The surface that the binder covered was a patchwork of loops, helices and strands, where lysines and arginines lay among exposed aromatic rings and a few acidic side chains. It belonged to an endonuclease domain-containing protein from Owenweeksia hongkongensis, and the binder was an antibody Fv.

The target sequence: MPKTYSINGVQLKTNYLKLFYNPKLKQRARTFRKARNLPEVLFWVRVNKGQFYGLDFDRQKIVGNYIVDFYCKSLGLIVEIDGSSHLGREEEDAVREAWLSDQGCRIIRFTTVLILEHMDQVIEELEDFVLENYT

The starting design: VH: EVKLEESGGGLVQPGGSMKLSCVASGFDLDDAVMNWVRQSPEKGLEWVAEIDNDGEESVTYYAESVKGRFTISSDKSKRSVYLQMNNLRAEDTGIYFCSLTDEDGEYWGQGTLVTVSS VL: QAVVTQESALTTSPGETVTLTCRSSTGAVLKTNGVNWVQEKPDHLFTGLIGGTDNRFPGVPARFSGSLIGDKAALTITGAQTDDEAIYFCALNDPTGIVFGGGTKLTVL

This is the structural model for those sequences.
Amino acid sequence: MPKTYSINGVQLKTNYLKLFYNPKLKQRARTFRKARNLPEVLFWVRVNKGQFYGLDFDRQKIVGNYIVDFYCKSLGLIVEIDGSSHLGREEEDAVREAWLSDQGCRIIRFTTVLILEHMDQVIEELEDFVLENYT
Amino acid sequence: EVKLEESGGGLVQPGGSMKLSCVASGFDLDDAVMNWVRQSPEKGLEWVAEIDNDGEESVTYYAESVKGRFTISSDKSKRSVYLQMNNLRAEDTGIYFCSLTDEDGEYWGQGTLVTVSS
Amino acid sequence: QAVVTQESALTTSPGETVTLTCRSSTGAVLKTNGVNWVQEKPDHLFTGLIGGTDNRFPGVPARFSGSLIGDKAALTITGAQTDDEAIYFCALNDPTGIVFGGGTKLTVL
Repeated sequence: MPKTYSINGVQLKTNYLKLFYNPKLKQRARTFRKARNLPEVLFWVRVNKGQFYGLDFDRQKIVGNYIVDFYCKSLGLIVEIDGSSHLGREEEDAVREAWLSDQGCRIIRFTTVLILEHMDQVIEELEDFVLENYT
Repeated sequence: EVKLEESGGGLVQPGGSMKLSCVASGFDLDDAVMNWVRQSPEKGLEWVAEIDNDGEESVTYYAESVKGRFTISSDKSKRSVYLQMNNLRAEDTGIYFCSLTDEDGEYWGQGTLVTVSS
Repeated sequence: QAVVTQESALTTSPGETVTLTCRSSTGAVLKTNGVNWVQEKPDHLFTGLIGGTDNRFPGVPARFSGSLIGDKAALTITGAQTDDEAIYFCALNDPTGIVFGGGTKLTVL
């Protein structure tokens, strides 16, 4: 029996996606999960174990040919925490984002500053995003 | 060395049920992505179901032709993957293989024959 | 669901280079489709050769390579050997799941 999810009494529409899984990335993803990245850990502690309305988020998940920061399988939702080091990679980032969107994934991005200093706002923005796109 | 061994096939009448098993030796199923694939003379190779164990919870996927009738599951402690097949039809006849892909290879079992016939 | 088409049969000779192709009815095959190539020998002995379009698995002979050629995925055997005689299947990921081609029977004479 499929799980159902709601935010504040509003039922969510799930979006499970069967996506290409590149096994070549498996060891890299495991290595990334062991790294201590403070903004990612802070977000993870807030949403793990179903704390965000019963939804599961996987860290450093392989999606196609990419490893994403967080992936919610029941929504096809990617959460990325962006630092300033993305300069000069705009074309590669655009190709990645276009492919993920074409497969039915959605991406929400938070800056490192927002994660470190305004976690309540991060959670509120995530709530609003999910309510806007999955109802 | 990774080895997969299917079992549980046989003859069954239409509308019947059958459970297939696949035992993996030499590999942990902790984050494994496993598939059932069947082969028949009429349709060749046909993907049946997948269980994706890579994450906090496992997620399953099914070919449209079997959705609602078949259930894939795994038991990591027994290194096993199962396919419960209900309401079987003649077109489900074929050799059923389990397969597993990781960075070191794609492995298939020897197959188990399922015959659905009156 | 996509229809995946392969040559039904090809013949080559030892030492020659042969290329098998894999076409999708839904459009050009992209690297992101994650094409797998699998070899079948008698009796239903399947061995994975290529995953993710061009990733040759460890232990697979270097003469096997995967690529995209035009709108199709391709498996190239550079310097075919007599024990490469087999049936070769490609598989594509699409929104409905994994779709296999009909297989190419390769004869090495």

Every structure and effect here was computed, and none was confirmed by experiment. I'll call binder residues heavy or light, numbered sequentially along each chain rather than by an antibody convention. Each variant was built on the running best, initially the starting design, and its edits were kept only if it did better.

We began with heavy E103->Y together with light N33->L, N93->L and I98->D. Predicted binding was greatly diminished, and the complex could not be placed reliably. Light N93 had rested against target F20, and light I98 against target K18, while the other edited residues only grazed the surface. Disturbing that packing may have been the cost.

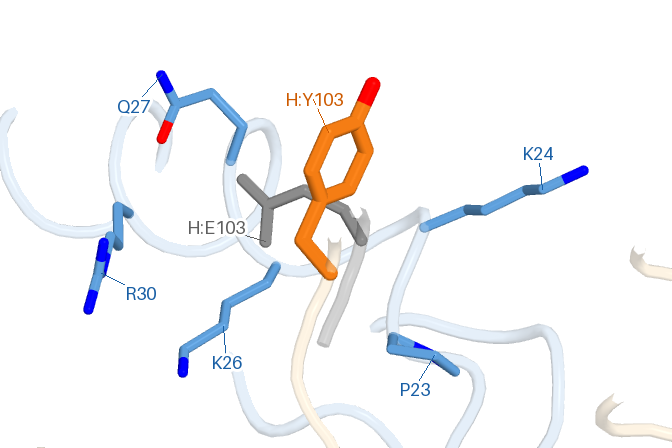
Heavy E103->Y is shown near target P23, K24, K26, Q27 and R30, with the old side chain gray, the new one orange and the target's residues blue. Throughout, dashed lines are the polar contacts of just the one model drawn; a bond that most other predictions lack is treated as absent in the text.

The heavy D54->Q and light N93->M variant probably bound far less strongly, according to the model, which settled on no clear pose. Heavy D54 had formed a salt bridge with target R33 and a backbone hydrogen bond with target K73. Neutral glutamine could not supply that charge, although the longer side chain beside target F20 might also have mattered.

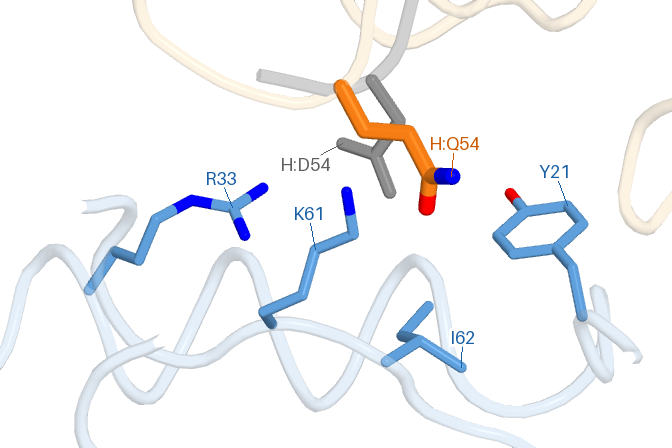
Heavy D54->Q is shown with target Y21, R33, K61 and I62.

Next came heavy V33->P, D52->S and G55->Y with light N33->Q, and the computed result was a large loss relative to the running best. Heavy V33 had lain against target Y21, and heavy D52 had paired with target K61. Losing that acid or adding bulk at the glycine could have hurt, but there was no dependable structure to check.

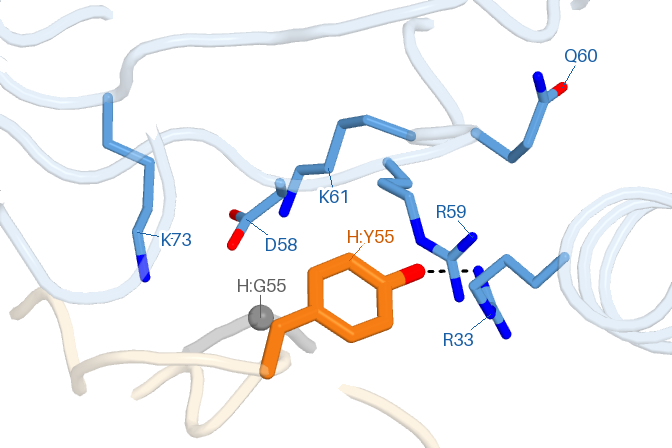
Heavy G55->Y is shown with target R33, D58, K61 and K73.

Heavy D31->N with light G34->A was expected to lower affinity sharply. Heavy D31 had bridged to target K26 and R30, whereas light G34 merely brushed target F20. The new pose was uncertain, but since asparagine kept the shape of aspartate without its charge, I suspected the lost attraction.

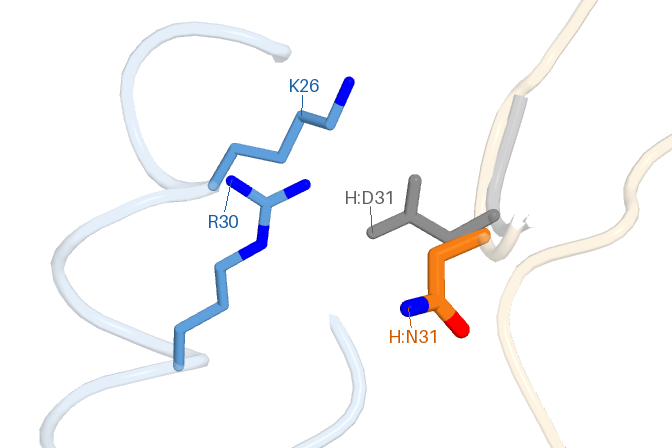
Heavy D31->N is shown beside target K26 and R30.

In terms of predicted binding, light N93->A with G97->A was a step backward. Light A93 still met target F20, and light A97 still hardly reached target K18. Elsewhere, heavy W47 came away from target K18, while light P95 gained a backbone hydrogen bond to it. Such mixed changes did not clearly explain the loss.

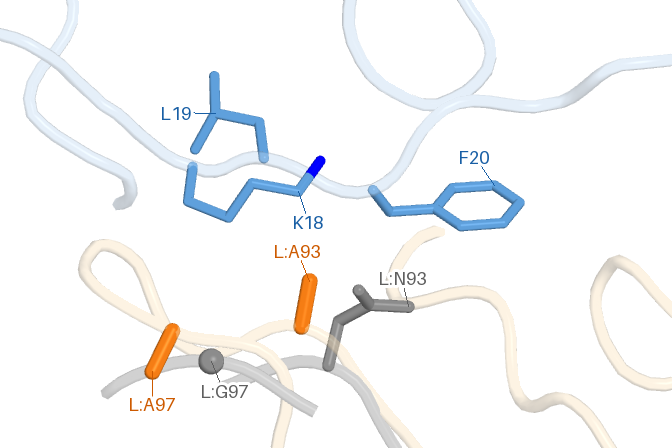
Light N93->A and G97->A are shown with target K18, L19 and F20.

Consider heavy D31->F with T101->S, which greatly worsened modelled binding. The serine preserved the contact with target P23. The phenylalanine lay against target R30 and R33, but the salt bridges to target K26 and R30 were gone. A ring was apparently a poor substitute for an acid on this basic patch.

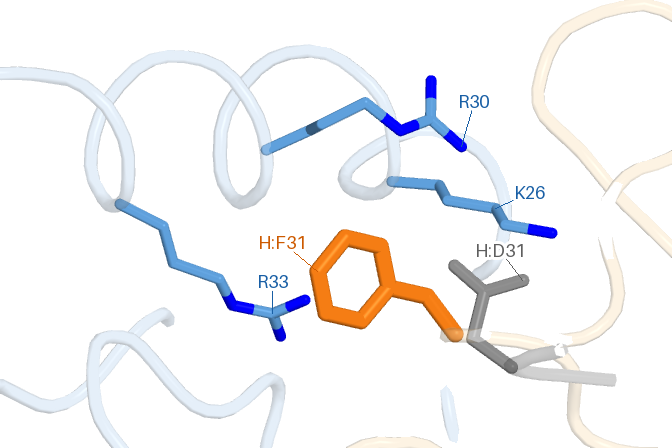
Heavy D31->F is shown with target K26, R30 and R33.

Then we examined heavy D31->G, D52->K and E57->Y with light N93->D. Predicted binding was severely diminished, leaving no trustworthy pose. The heavy edits removed acids that had paired with target K26, R30, K61 and K3. Putting a lysine near target K61 may even have turned attraction into repulsion.

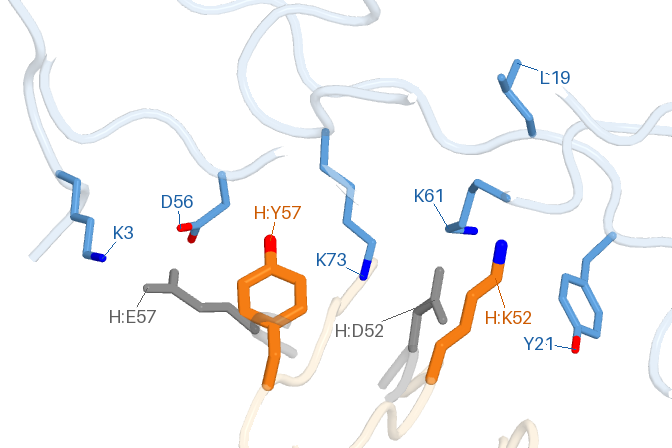
Heavy E57->Y and D52->K are laid onto the earlier design's pose, near target K3, D56, K61 and K73.

The light T32->A and G52->I variant was predicted to bind less strongly. Alanine stayed against target W99 but gave up threonine's hydrogen bond, and isoleucine added packing with target F20 and N22. Meanwhile, heavy E57 lost target K3 and heavy Y61 lost its packing against target L17, so the added bulk perhaps shifted the fit.

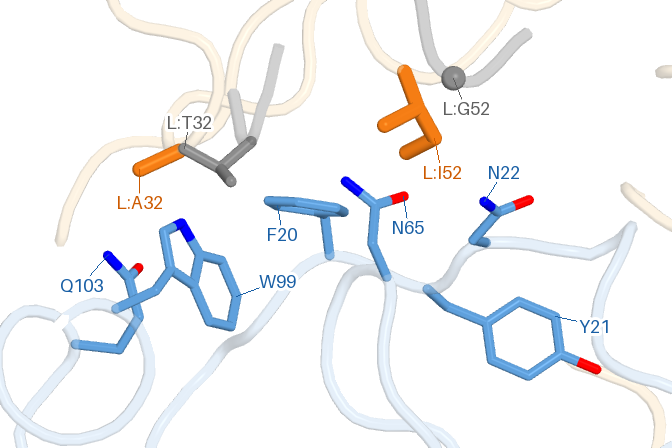
Light T32->A and G52->I are shown with target F20, N22 and W99.

For heavy T101->S with light N55->D, the computed result was a gain over the running best. Heavy S101 still touched target P23, light D55 still lay against target K24, and heavy E103 now settled against that lysine too. An acid beside a lysine plausibly helped, though neither edit was tested alone. Both were carried forward.

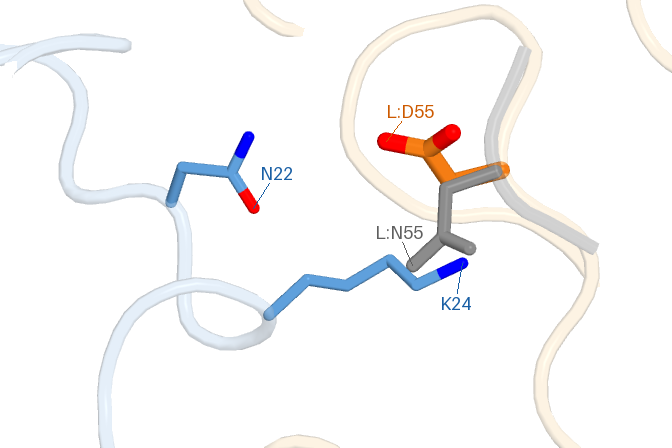
Light N55->D is shown beside target N22 and K24.

Heavy D54->V with light T32->M, G97->W and I98->W was expected to lower affinity steeply, and no reliable pose emerged. In the running best, heavy D54 hydrogen-bonded to target Y21 and paired with target R33 and K61. Valine's side chain could do neither, and the tryptophans may have crowded target K18.

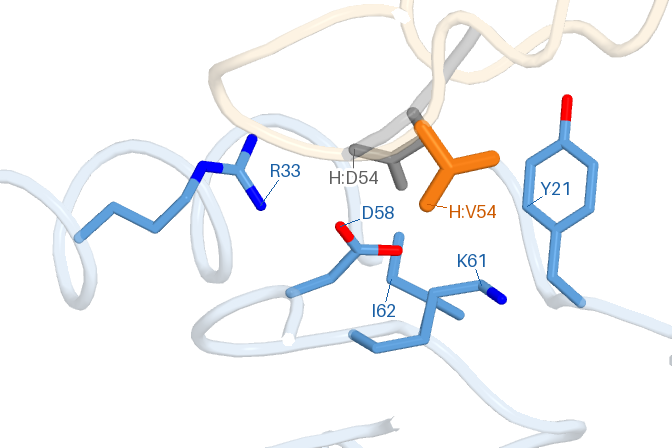
Heavy D54->V is shown with target Y21, R33, D58 and K61.

In modelled binding, heavy D102->Y with E103->L was a step back from the running best. The tyrosine only skimmed target R30, and the leucine lost glutamate's packing against target K24. Salt bridges appeared elsewhere, but seemingly did not make up for removing acids beside a basic helix.

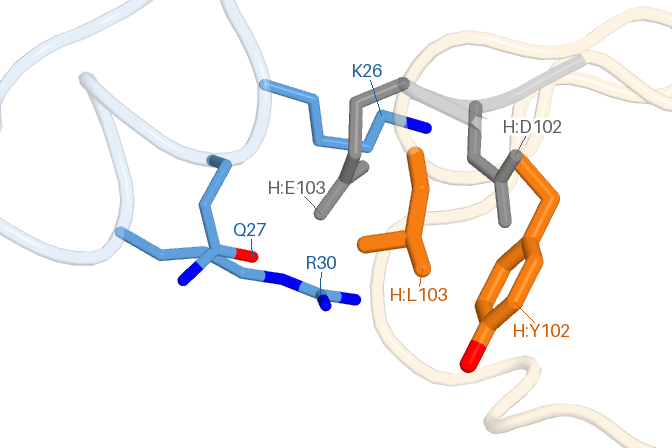
Heavy E103->L and D102->Y are shown near target K26, Q27 and R30, with the old binder laid onto the new pose.

Now take heavy V59->I with S101->L, which worsened predicted binding. Isoleucine kept valine's contact with target K73 but lost target Y16, while leucine remained against target P23. Heavy D54 and E57 also changed partners, suggesting that the larger side chains nudged the binder into a poorer fit.

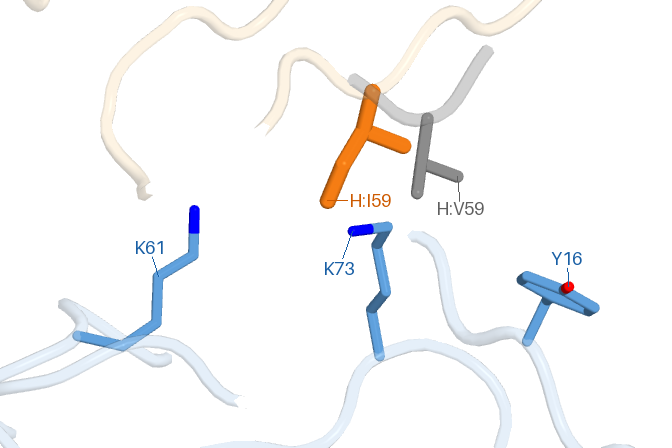
Heavy V59->I is shown with target Y16, K61 and K73.

We then looked at heavy V33->E with E57->W. Computed binding was greatly diminished, with no convincing placement of the binder. The first edit put a charge where valine had met target Y21, and the second removed the acid paired with target K3. Either could have been responsible.

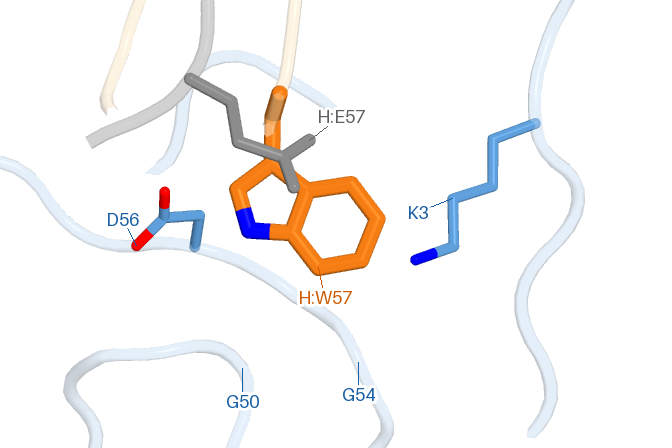
Heavy E57->W is shown with target K3, G50, G54 and D56.

The variant with heavy V59->F, S101->G, D102->N and E103->N was predicted to bind far less strongly. Phenylalanine retained target Y16 and K73, and heavy N103 gained hydrogen bonds to the backbone of target K24 and Q27. However, glycine largely let go of target P23 and the loop lost negative charge, which may have outweighed those bonds.

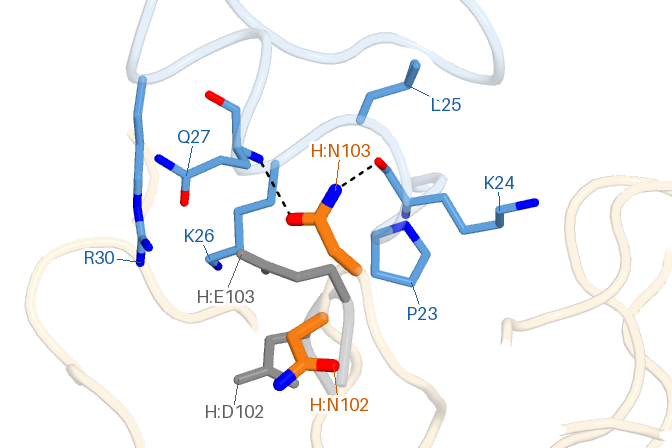
Heavy E103->N and D102->N are shown with target P23, K24, K26, Q27 and R30.

With light T32->P and N93->P, the modelled result was a loss relative to the running best. Light P32 still rested on target W99, but light P93 left target F20, which light N33 picked up. Light I98 also lost target K18, so proline's rigid backbone may have reshaped that loop.

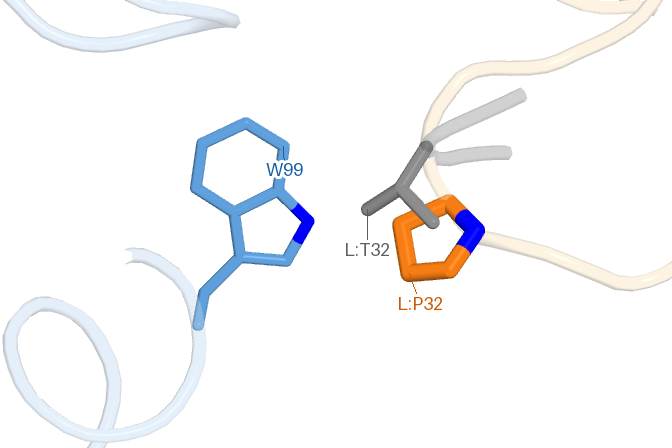
Light T32->P is shown beside target W99.

Light T32->A with P95->R was expected to raise affinity. Alanine kept the packing against target W99, and arginine hydrogen-bonded to the backbone of target D102, where proline had made no lasting contact. Since the same alanine had appeared in a losing variant, arginine's reach seemed the likelier cause, though it was never isolated. Both edits were kept.

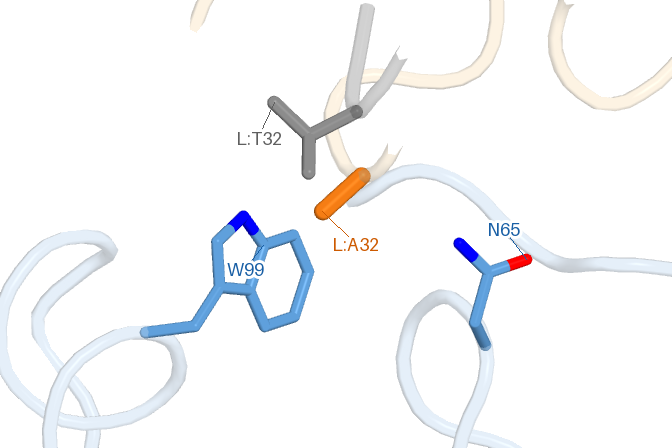
Light T32->A is shown with target N65 and W99.

In terms of predicted binding, heavy E56->S, S58->T, S101->D and E106->G together were an improvement over the running best. Heavy E56 had touched target W44 but sat close to the like charge of target D56. Serine removed that charge and added a hydrogen bond to target D58, plausibly a better match for this acidic spot. Heavy D101 only grazed target P23, and heavy T58 and G106 made no steady contact. Nearby salt bridges also rearranged, so the credit remained uncertain, and the whole set was kept.

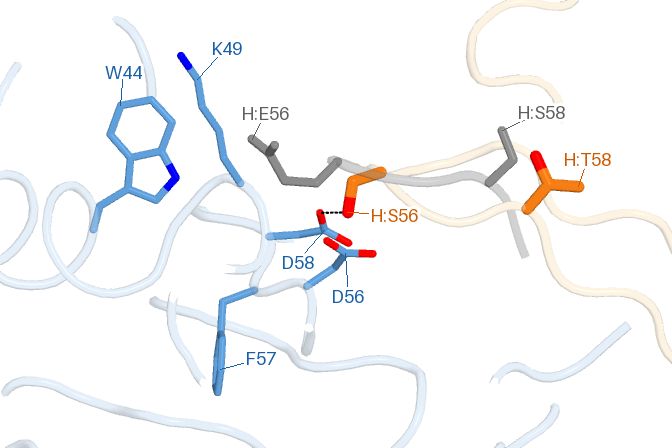
Heavy E56->S and S58->T are shown with target W44, D56 and D58.

That variant was the overall best, predicted to bind far better than the start and with a confidently modelled interface. It carried heavy E56->S, S58->T, T101->D (by way of serine) and E106->G, with light T32->A, N55->D and P95->R.

The final design: VH: EVKLEESGGGLVQPGGSMKLSCVASGFDLDDAVMNWVRQSPEKGLEWVAEIDNDGSETVTYYAESVKGRFTISSDKSKRSVYLQMNNLRAEDTGIYFCSLDDEDGGYWGQGTLVTVSS VL: QAVVTQESALTTSPGETVTLTCRSSTGAVLKANGVNWVQEKPDHLFTGLIGGTDDRFPGVPARFSGSLIGDKAALTITGAQTDDEAIYFCALNDRTGIVFGGGTKLTVL

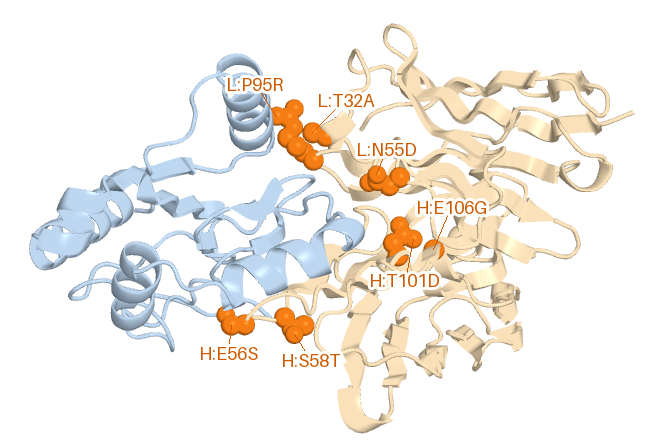
The whole final complex is shown with the target pale blue, the binder pale orange and the side chains that differ from the start as orange spheres.

So what did this target want? Although the edits always came in groups, the predictions broadly favored acids facing its basic residues. In the final model, heavy D31, D102 and E103 served the patch formed by target K26 and R30. Heavy E50 paired with target K18, heavy D52 with target K73, heavy D54 with target K61, and light D55 with target K24. Beside acidic target D56 and D58, the favored design had a small neutral serine at heavy 56.

Between the charges, the predictions favored keeping a close fit: heavy V33 and V59 on target Y21 and Y16, light A32 on target Y66 and W99, light N93 on target F20, and heavy W47, heavy Y61 and light I98 around target K18. They also accommodated a long arginine at light 95. They disfavored variants that replaced the salt-bridging acids, even with amides, added hydrophobic bulk at the packing positions, or altered light N93.